User: The target is an anti-anti-sigma factor from Actinomycetes, possibly a single domain of it, and the binder is an antibody Fv.
Target: MASVSEPPSTPFEVHRDRVDPHTVHLVGELDLATRDLLAAALSEAARPGHDLVVDCSQLDFIDASGISVLVHAAGMLGEGRLRLTSLRPGPAELIDLLDLPATVPNLCRDGSTR
Starting design: VH: EVKLDETGGGLVQPGRPMKLSCVASGFQFDLFAMNWVRQSPEKGLEWVAQIKSMIFDYETYYSDSVKGRFTISRDDSKSSVYLQMNNLRAEDMGIYYCTSTQPKGLYWGQGTLVTVSA VL: DVVMTQTPLSLPVSLGDQASISCRSSQSLVDGSGDNLLHWYLQKPGQSPKLLIYKASNRASGVPDRFSGSGSGTDFTLKISRVEAEDLGVYFCSQTLQPSITFGGGTKLEIK

Predicted structure:
């Protein structure tokens, strides 16, 4: 009996910025299967006392497991801030639903009025 | 419509265990902290325990009156939260509510009665 | 733990009266976004608490505009402009700033 295999899913990618070592760029879907890639990249890019910029312009999807990685990374920054930029509507809605800046004060997003 | 359905209450002898369960629906359960809150005539509303979502590593918190005797747990795949109560005492008697901590305050279940009778 | 002190404990009224209930916290309830994580509930006999006001001043869905909340930091007030029979019951304030959620002792709104 021949098995029909599923095609590979679109890979999640994290890219360090060419100029700013404290900026990373997310591509694709961030979930339980891919969160460890982000965790490793943020651990490499994070410096206590420095802001960490996470460009979400090509991030299609994020769930609670992906958000937990961002929360942990914010904790590594001490006085620095984790800044989410260019969020698409879906991921932005999840961030806003959780009211994350209220519970993680040094995590913020562009376009927030707070 | 948000629903929190508590089960497992009833009559129990002092010193015996009891396990409460709560099944949630109508919201994204895996994103929010869950609590047990109890109510008695003597003490009013009293928070018992909290378990955080995966976002906060499932951290747990207990009131001093239940530490060491009660264990809160959750199963996100079943949208369920549990309270294992060991060594029950008369002061544990009351209505136990399953609640969820939300930006807009607490969601509440209808409660399950725990009666501790010698 | 944050201590929540609610006054009065009993508030006798006539229908149509204005009513005012105070809640004080032992520490500020302002979160990192500047919101006051203080909420008001009404509990009628045989029912669980129902949300009236969240984050100090916002009415929950379906709550009549005769209910209003005000205050910030440590001092909060719930007002009912014209008490109706359906408003009778026990009112609680509660904070969700800390995992150890704490409640006021309740205010019983009852007919004189």
């Amino acid at each position: 009996m021949a098995s029909v295999s599923e095609p590979p899913s679109t890979p999640f990618e994290v890219h360090r910025d060419r100029v700013d070592p404290h900026t990373v760029h997310l591509v694709g879907e961030l979930d339980l299967a891919t969160r460890d890639l982000l965790a490793a990249a943020l651990s490499e890019a994070a410096r206590p006392g420095h802001d960490l910029v996470v460009d979400c312009s090509q991030l299609d999807f994020i769930d609670a497991s992906g958000i937990s990685v961002l929360v942990h990374a914010a904790g590594m920054l001490g006085e620095g801030r984790l800044r989410l930029t260019s969020l698409r509507p879906g991921p932005a809605e999840l961030i806003d639903l959780l009211d994350l800046p209220a519970t993680v004060p040094n995590l913020c997003r562009d376009g927030s009025t707070r | 419509e948000v629903k929190l359905d508590e089960t497992g209450g009833g009559l129990v002898q002092p010193g015996r265990p009891m396990k409460l369960s709560c099944v949630a629906s109508g919201f994204q359960f895996d994103l929010f902290a869950m609590n047990w809150v109890r109510q008695s005539p003597e003490k009013g509303l009293e928070w018992v325990a909290q378990i955080k979502s995966m976002i906060f590593d499932y951290e747990t918190y207990y009131s001093d009156s239940v530490k060491g005797r009660f264990t809160i747990s959750r199963d996100d795949s079943k949208s369920s939260v549990y309270l294992q109560m060991n060594n029950l005492r008369a002061e544990d008697m009351g209505i136990y509510y399953c609640t969820s901590t939300q930006p807009k305050g607490l969601y509440w279940g209808q409660g399950t009665l725990v009666t501790v009778s010698a | 733990d944050v201590v929540m002190t609610q006054t009065p404990l009993s508030l006798p009224v006539s229908l149509g009266d204005q009513a005012s209930i105070s809640c004080r916290s032992s520490q500020s309830l302002v979160d990192g976004s500047g919101d006051n994580l203080l909420h008001w509930y009404l509990q009628k006999p045989g029912q669980s608490p129902k949300l009236l006001i969240y984050k100090a001043s916002n009415r929950a869905s379906g709550v009549p505009d005769r209910f209003s909340g005000s205050g910030s930091g440590t001092d909060f007030t719930l007002k009912i402009s014209r008490v109706e029979a359906e408003d009778l019951g026990v009112y609680f304030c509660s904070q969700t700033l800390q995992p150890s959620i704490t409640f006021g002792g309740g205010t019983k709104l009852e007919i004189k």
What is the site like?

Advisor: It is a largely helical, hydrophobic patch including A64, I67, V71, L94, L97 and L98, bordered by loop residues such as D99. Target residues have no prefix, while H: and L: mark the binder's heavy and light chains, each numbered sequentially. All structures and binding outcomes here are predictions, with no measurements behind them.

User: H:Q28, in CDR-H1, grazes L97. Would H:Q28→Y be a step backward?

Advisor: No, the prediction is more like standing still. Tyrosine rests against L97, but H:M54 loses contact with A64, perhaps offsetting the gain. The starting design remains the running best.

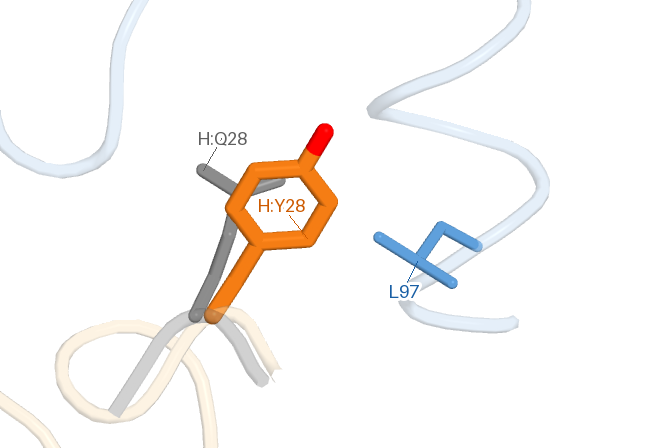
H:Q28→Y near L97, with the old side chain gray, the new one orange and target residues blue. Dashes in these pictures mark polar contacts in a single prediction; the text counts only contacts that most of the models share.

User: H:L31, in CDR-H1, sits against A64, L94 and L98. Up, down or flat: how does H:L31→F affect binding?

Advisor: Down, as predicted, so leucine stays. The variant cannot be placed reliably on the target. A rigid ring may be too bulky here.

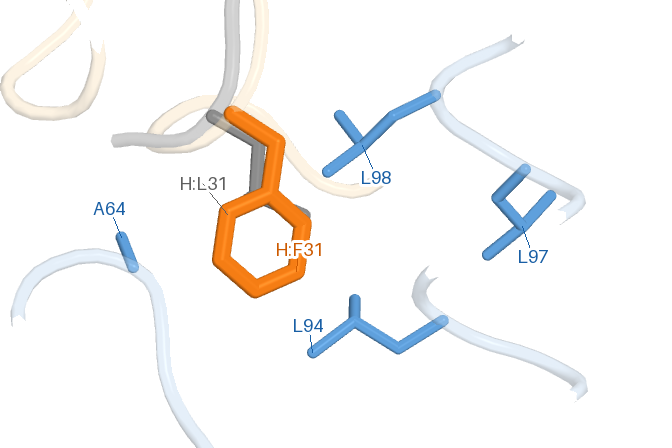
H:L31→F beside A64, L94, L97 and L98.

User: L:D31, in CDR-L1, touches A102. Does L:D31→N improve complementarity?

Advisor: Yes, predicted binding improves, making this the running best. Asparagine hydrogen-bonds to the backbone of A102. Its amide can donate a hydrogen bond where aspartate cannot, and shedding negative charge near D99 may also help.

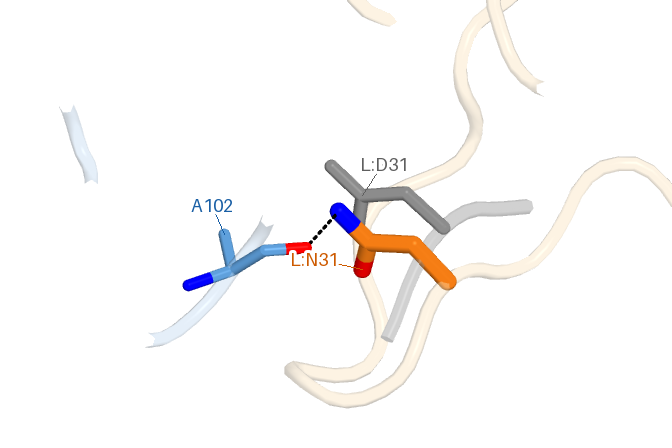
L:D31→N beside A102.

User: H:L31 contacts L94 and L98, L:N31 bonds to A102, and L:K55 in CDR-L2 forms a salt bridge with D99. Would H:L31→W + L:N31→R + L:K55→Q be worth keeping?

Advisor: No, predicted binding declines sharply, and no dependable binding mode emerges. Crowding by tryptophan, loss of the asparagine's bond and removal of the salt bridge are all plausible causes that this round cannot separate.

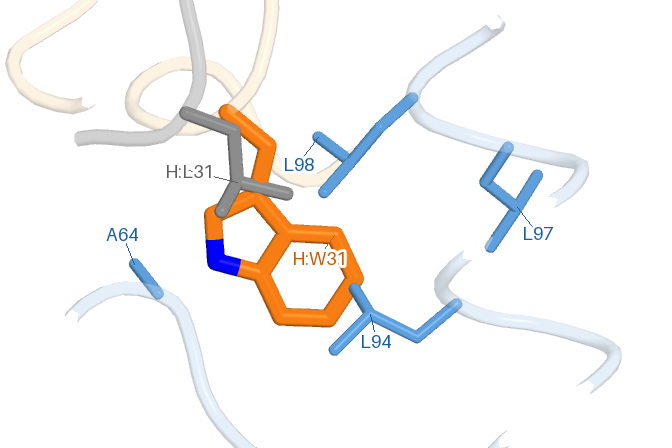
H:L31→W beside A64, L94, L97 and L98.

User: H:F56, in CDR-H2, lies against V71 and V104. Does H:F56→L represent an improvement?

Advisor: No, a large predicted regression, so it is dropped. The Fv's placement becomes uncertain. Leucine is still hydrophobic, but probably too small to cover both valines as the ring does.

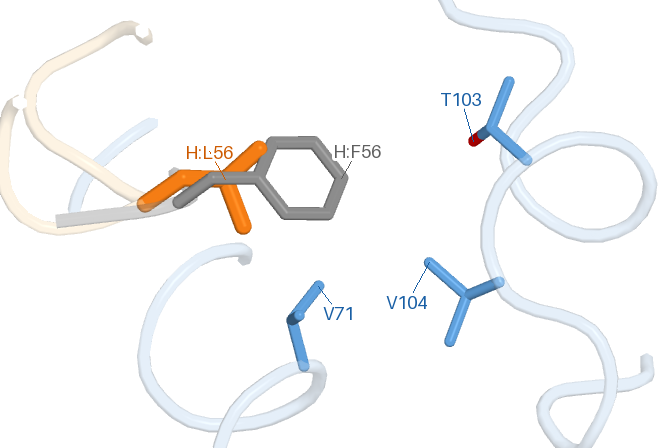
H:F56→L, laid onto the earlier design's pose, with V71, T103 and V104.

User: Assume H:F56→M were introduced at that same contact with the valines. Is binding predicted to drop?

Advisor: Yes, steeply, again without a reliable pose, and phenylalanine stays. Methionine has length but no flat, rigid face, suggesting that shape matters here alongside hydrophobicity.

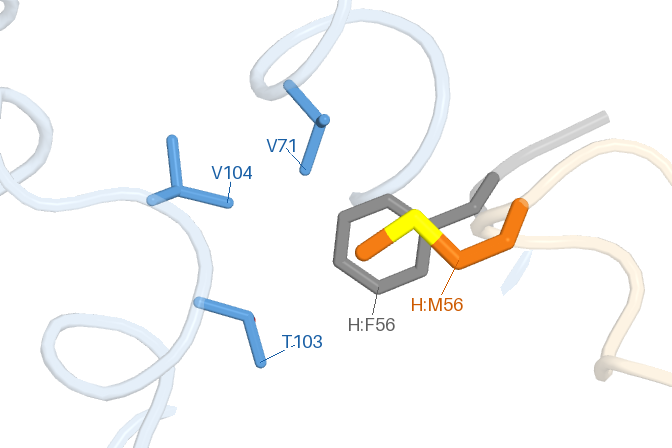
H:F56→M with V71, T103 and V104.

User: H:D57 in CDR-H2 brushes S68, L:S33 in CDR-L1 touches A102, and L:K55 pairs with D99. Would H:D57→E + L:S33→R + L:K55→L be a step backward?

Advisor: Yes, predicted binding worsens greatly, and the set is discarded. No trustworthy complex forms. As in round four, the lysine's salt bridge is removed, which makes it a suspect, though neither round isolates it.

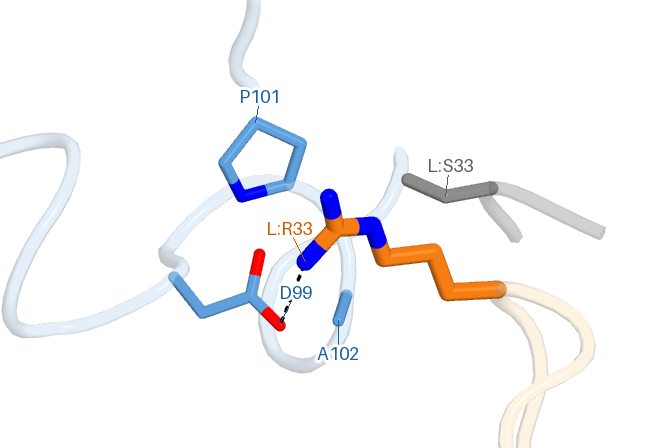
L:S33→R near D99, P101 and A102.

User: With H:F56 on the valines and L:S33 on A102, is H:F56→L + L:S33→T up, down or flat?

Advisor: Far down in the prediction, with the pose unresolved, so the running best stands. H:F56→L does comparable damage alone, so this says little about threonine.

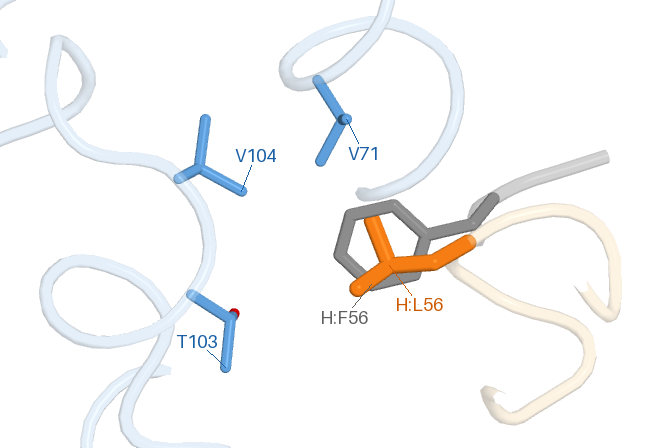
H:F56→L near V71, T103 and V104.

User: H:P103, in CDR-H3, rests on D99. Does H:P103→R improve complementarity?

Advisor: Yes, modelled binding improves, and this becomes the running best. Arginine keeps the contact with D99. Its positive charge plausibly suits the area around D96 and D99, although no salt bridge appears.

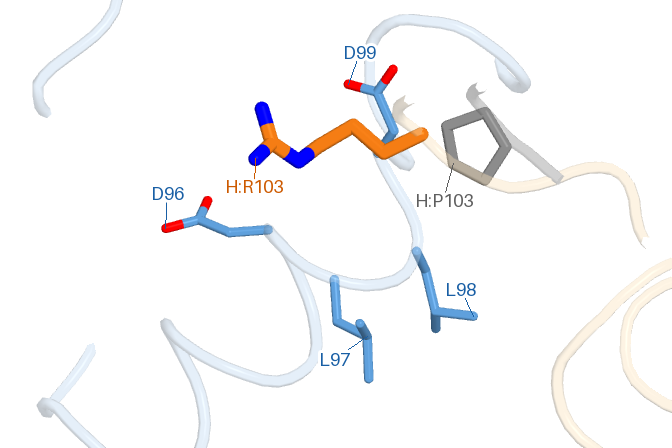
H:P103→R beside D96, L97, L98 and D99.

User: H:M54 in CDR-H2 contacts A64 and S65, L:S33 now skims P101, A102 and R114, and L:L37 in CDR-L1 makes no consistent contact. Would H:M54→L + L:S33→T + L:L37→A be worth keeping?

Advisor: Yes, predicted binding improves, and all three are carried forward. H:L54 touches S65, L:T33 settles against P101 and A102, and L:A37 stays off the target. Threonine's extra methyl may fit that nonpolar surface better, but the credit belongs to the set.

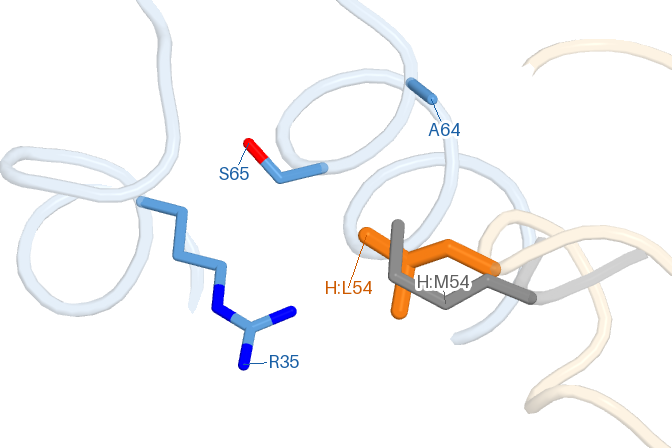
H:M54→L near R35, A64 and S65.

User: H:I55, in CDR-H2, nestles against A64, I67 and L98. Does H:I55→V represent an improvement?

Advisor: No, predicted binding is about the same, so isoleucine stays. The shorter valine keeps A64 and I67 but loses L98, suggesting that this extra reach matters little.

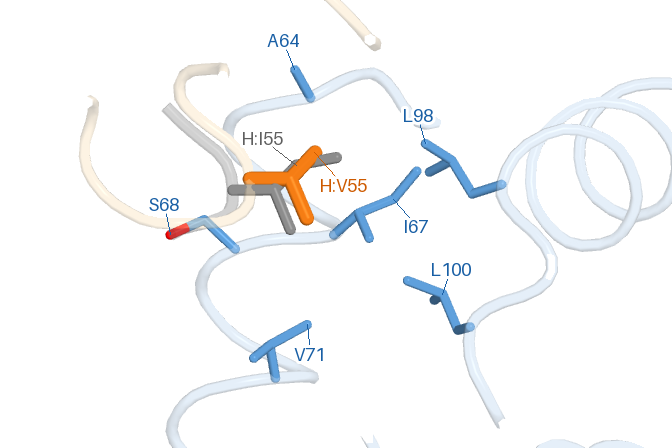
H:I55→V among A64, I67, V71, L98 and L100.

User: In the running best, H:R103 touches D99 and also hydrogen-bonds to the backbone of D96. Assume H:R103→P were introduced. Is binding predicted to drop?

Advisor: Yes, it is predicted to drop, and arginine is retained. Proline still touches D99 but cannot donate the hydrogen bond. This agrees with round nine and points to arginine's bonding or charge as its advantage.

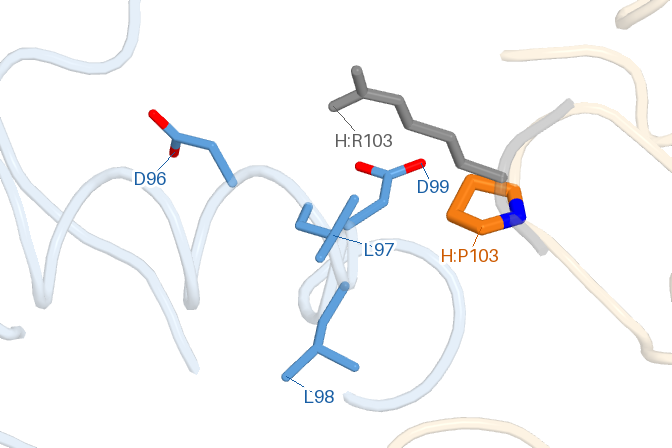
H:R103→P beside D96, L97, L98 and D99.

User: H:F32, in CDR-H1, covers L97 and L98. Would H:F32→S be a step backward?

Advisor: Yes, a large one in the prediction, so it is rejected. The complex has no well-defined arrangement. Small, polar serine probably leaves those leucines uncovered.

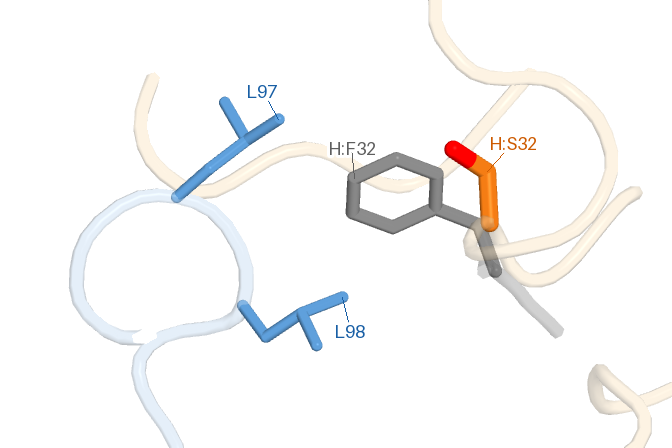
H:F32→S beside L97 and L98.

User: H:D30 in CDR-H1 grazes A64, and L:G32 in CDR-L1 lightly touches P101, A102 and P105. Up, down or flat for H:D30→H + L:G32→S?

Advisor: Predicted binding goes up, and the pair joins the running best. L:S32 hydrogen-bonds to the backbone of P101 and leans on P105, while H:H30 still only grazes A64. Meanwhile H:L31 loses contact with A64, H:F32 with L98, and H:L54 loosens from S65. Serine's new bond is the likelier source of the gain, though neither substitution is tried alone.

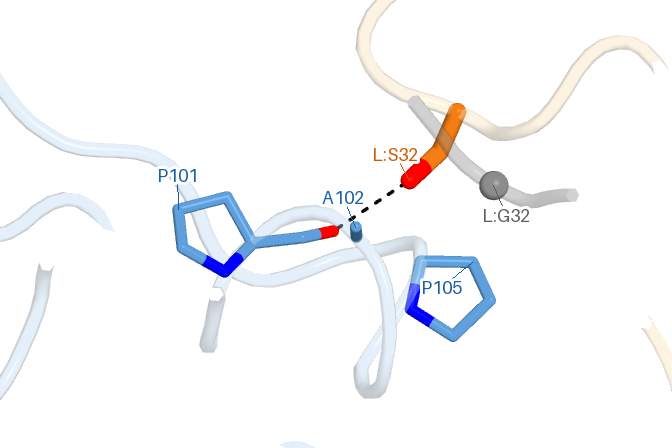
L:G32→S beside P101, A102 and P105.

User: H:L31 sits on L94 and L98, and H:L54 just brushes S65 and S68. Does H:L31→F + H:L54→V improve complementarity?

Advisor: No, predicted binding worsens markedly, and neither is kept. H:F31 touches A64, L94 and L98, while H:V54 skims A64 and S68. These contacts do not explain the drop, but phenylalanine alone also hurts in round two, so its bulk may be responsible.

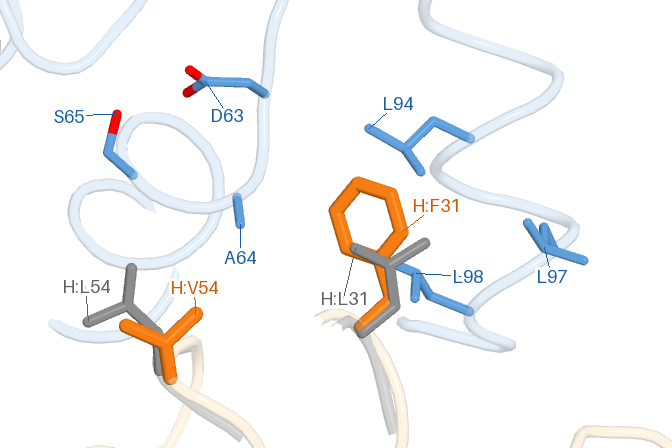
H:L31→F + H:L54→V near A64, S65, L94, L97 and L98.

User: Which design is best overall?

Advisor: The one from round fourteen, carrying H:D30→H + H:M54→L + H:P103→R + L:D31→N + L:G32→S + L:S33→T + L:L37→A. It is predicted to bind far better than the start, with a confidently modelled interface.
Final design: VH: EVKLDETGGGLVQPGRPMKLSCVASGFQFHLFAMNWVRQSPEKGLEWVAQIKSLIFDYETYYSDSVKGRFTISRDDSKSSVYLQMNNLRAEDMGIYYCTSTQRKGLYWGQGTLVTVSA VL: DVVMTQTPLSLPVSLGDQASISCRSSQSLVNSTGDNALHWYLQKPGQSPKLLIYKASNRASGVPDRFSGSGSGTDFTLKISRVEAEDLGVYFCSQTLQPSITFGGGTKLEIK

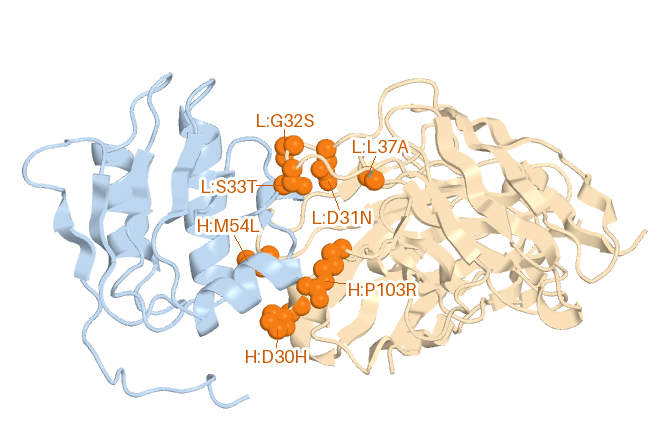
The whole final complex, with the target pale blue, the binder pale orange and side chains that differ from the start as orange spheres.

User: What does this target want from a binder?

Advisor: The predictions favor fitted hydrophobic side chains from the heavy chain: phenylalanine at H:56 over V71 and V104, phenylalanine at H:32 on L97, leucine at H:31 against L94 and L98, and isoleucine or valine at H:55 by A64 and I67.

Around that core, they favor positive charge near D99 and hydrogen bonds to the target's backbone. H:R103 bonds to D96, L:K55 pairs with D99, and L:S32 bonds to P101, with L:T33 alongside on P101 and A102. Neutral asparagine beats aspartate at L:31, although its bond to A102 is not evident in the final design.

They disfavor aromatic bulk at H:31, leucine or methionine at H:56, serine at H:32 and proline at H:103. Replacing L:K55 also looks risky, though that evidence comes only from combined substitutions.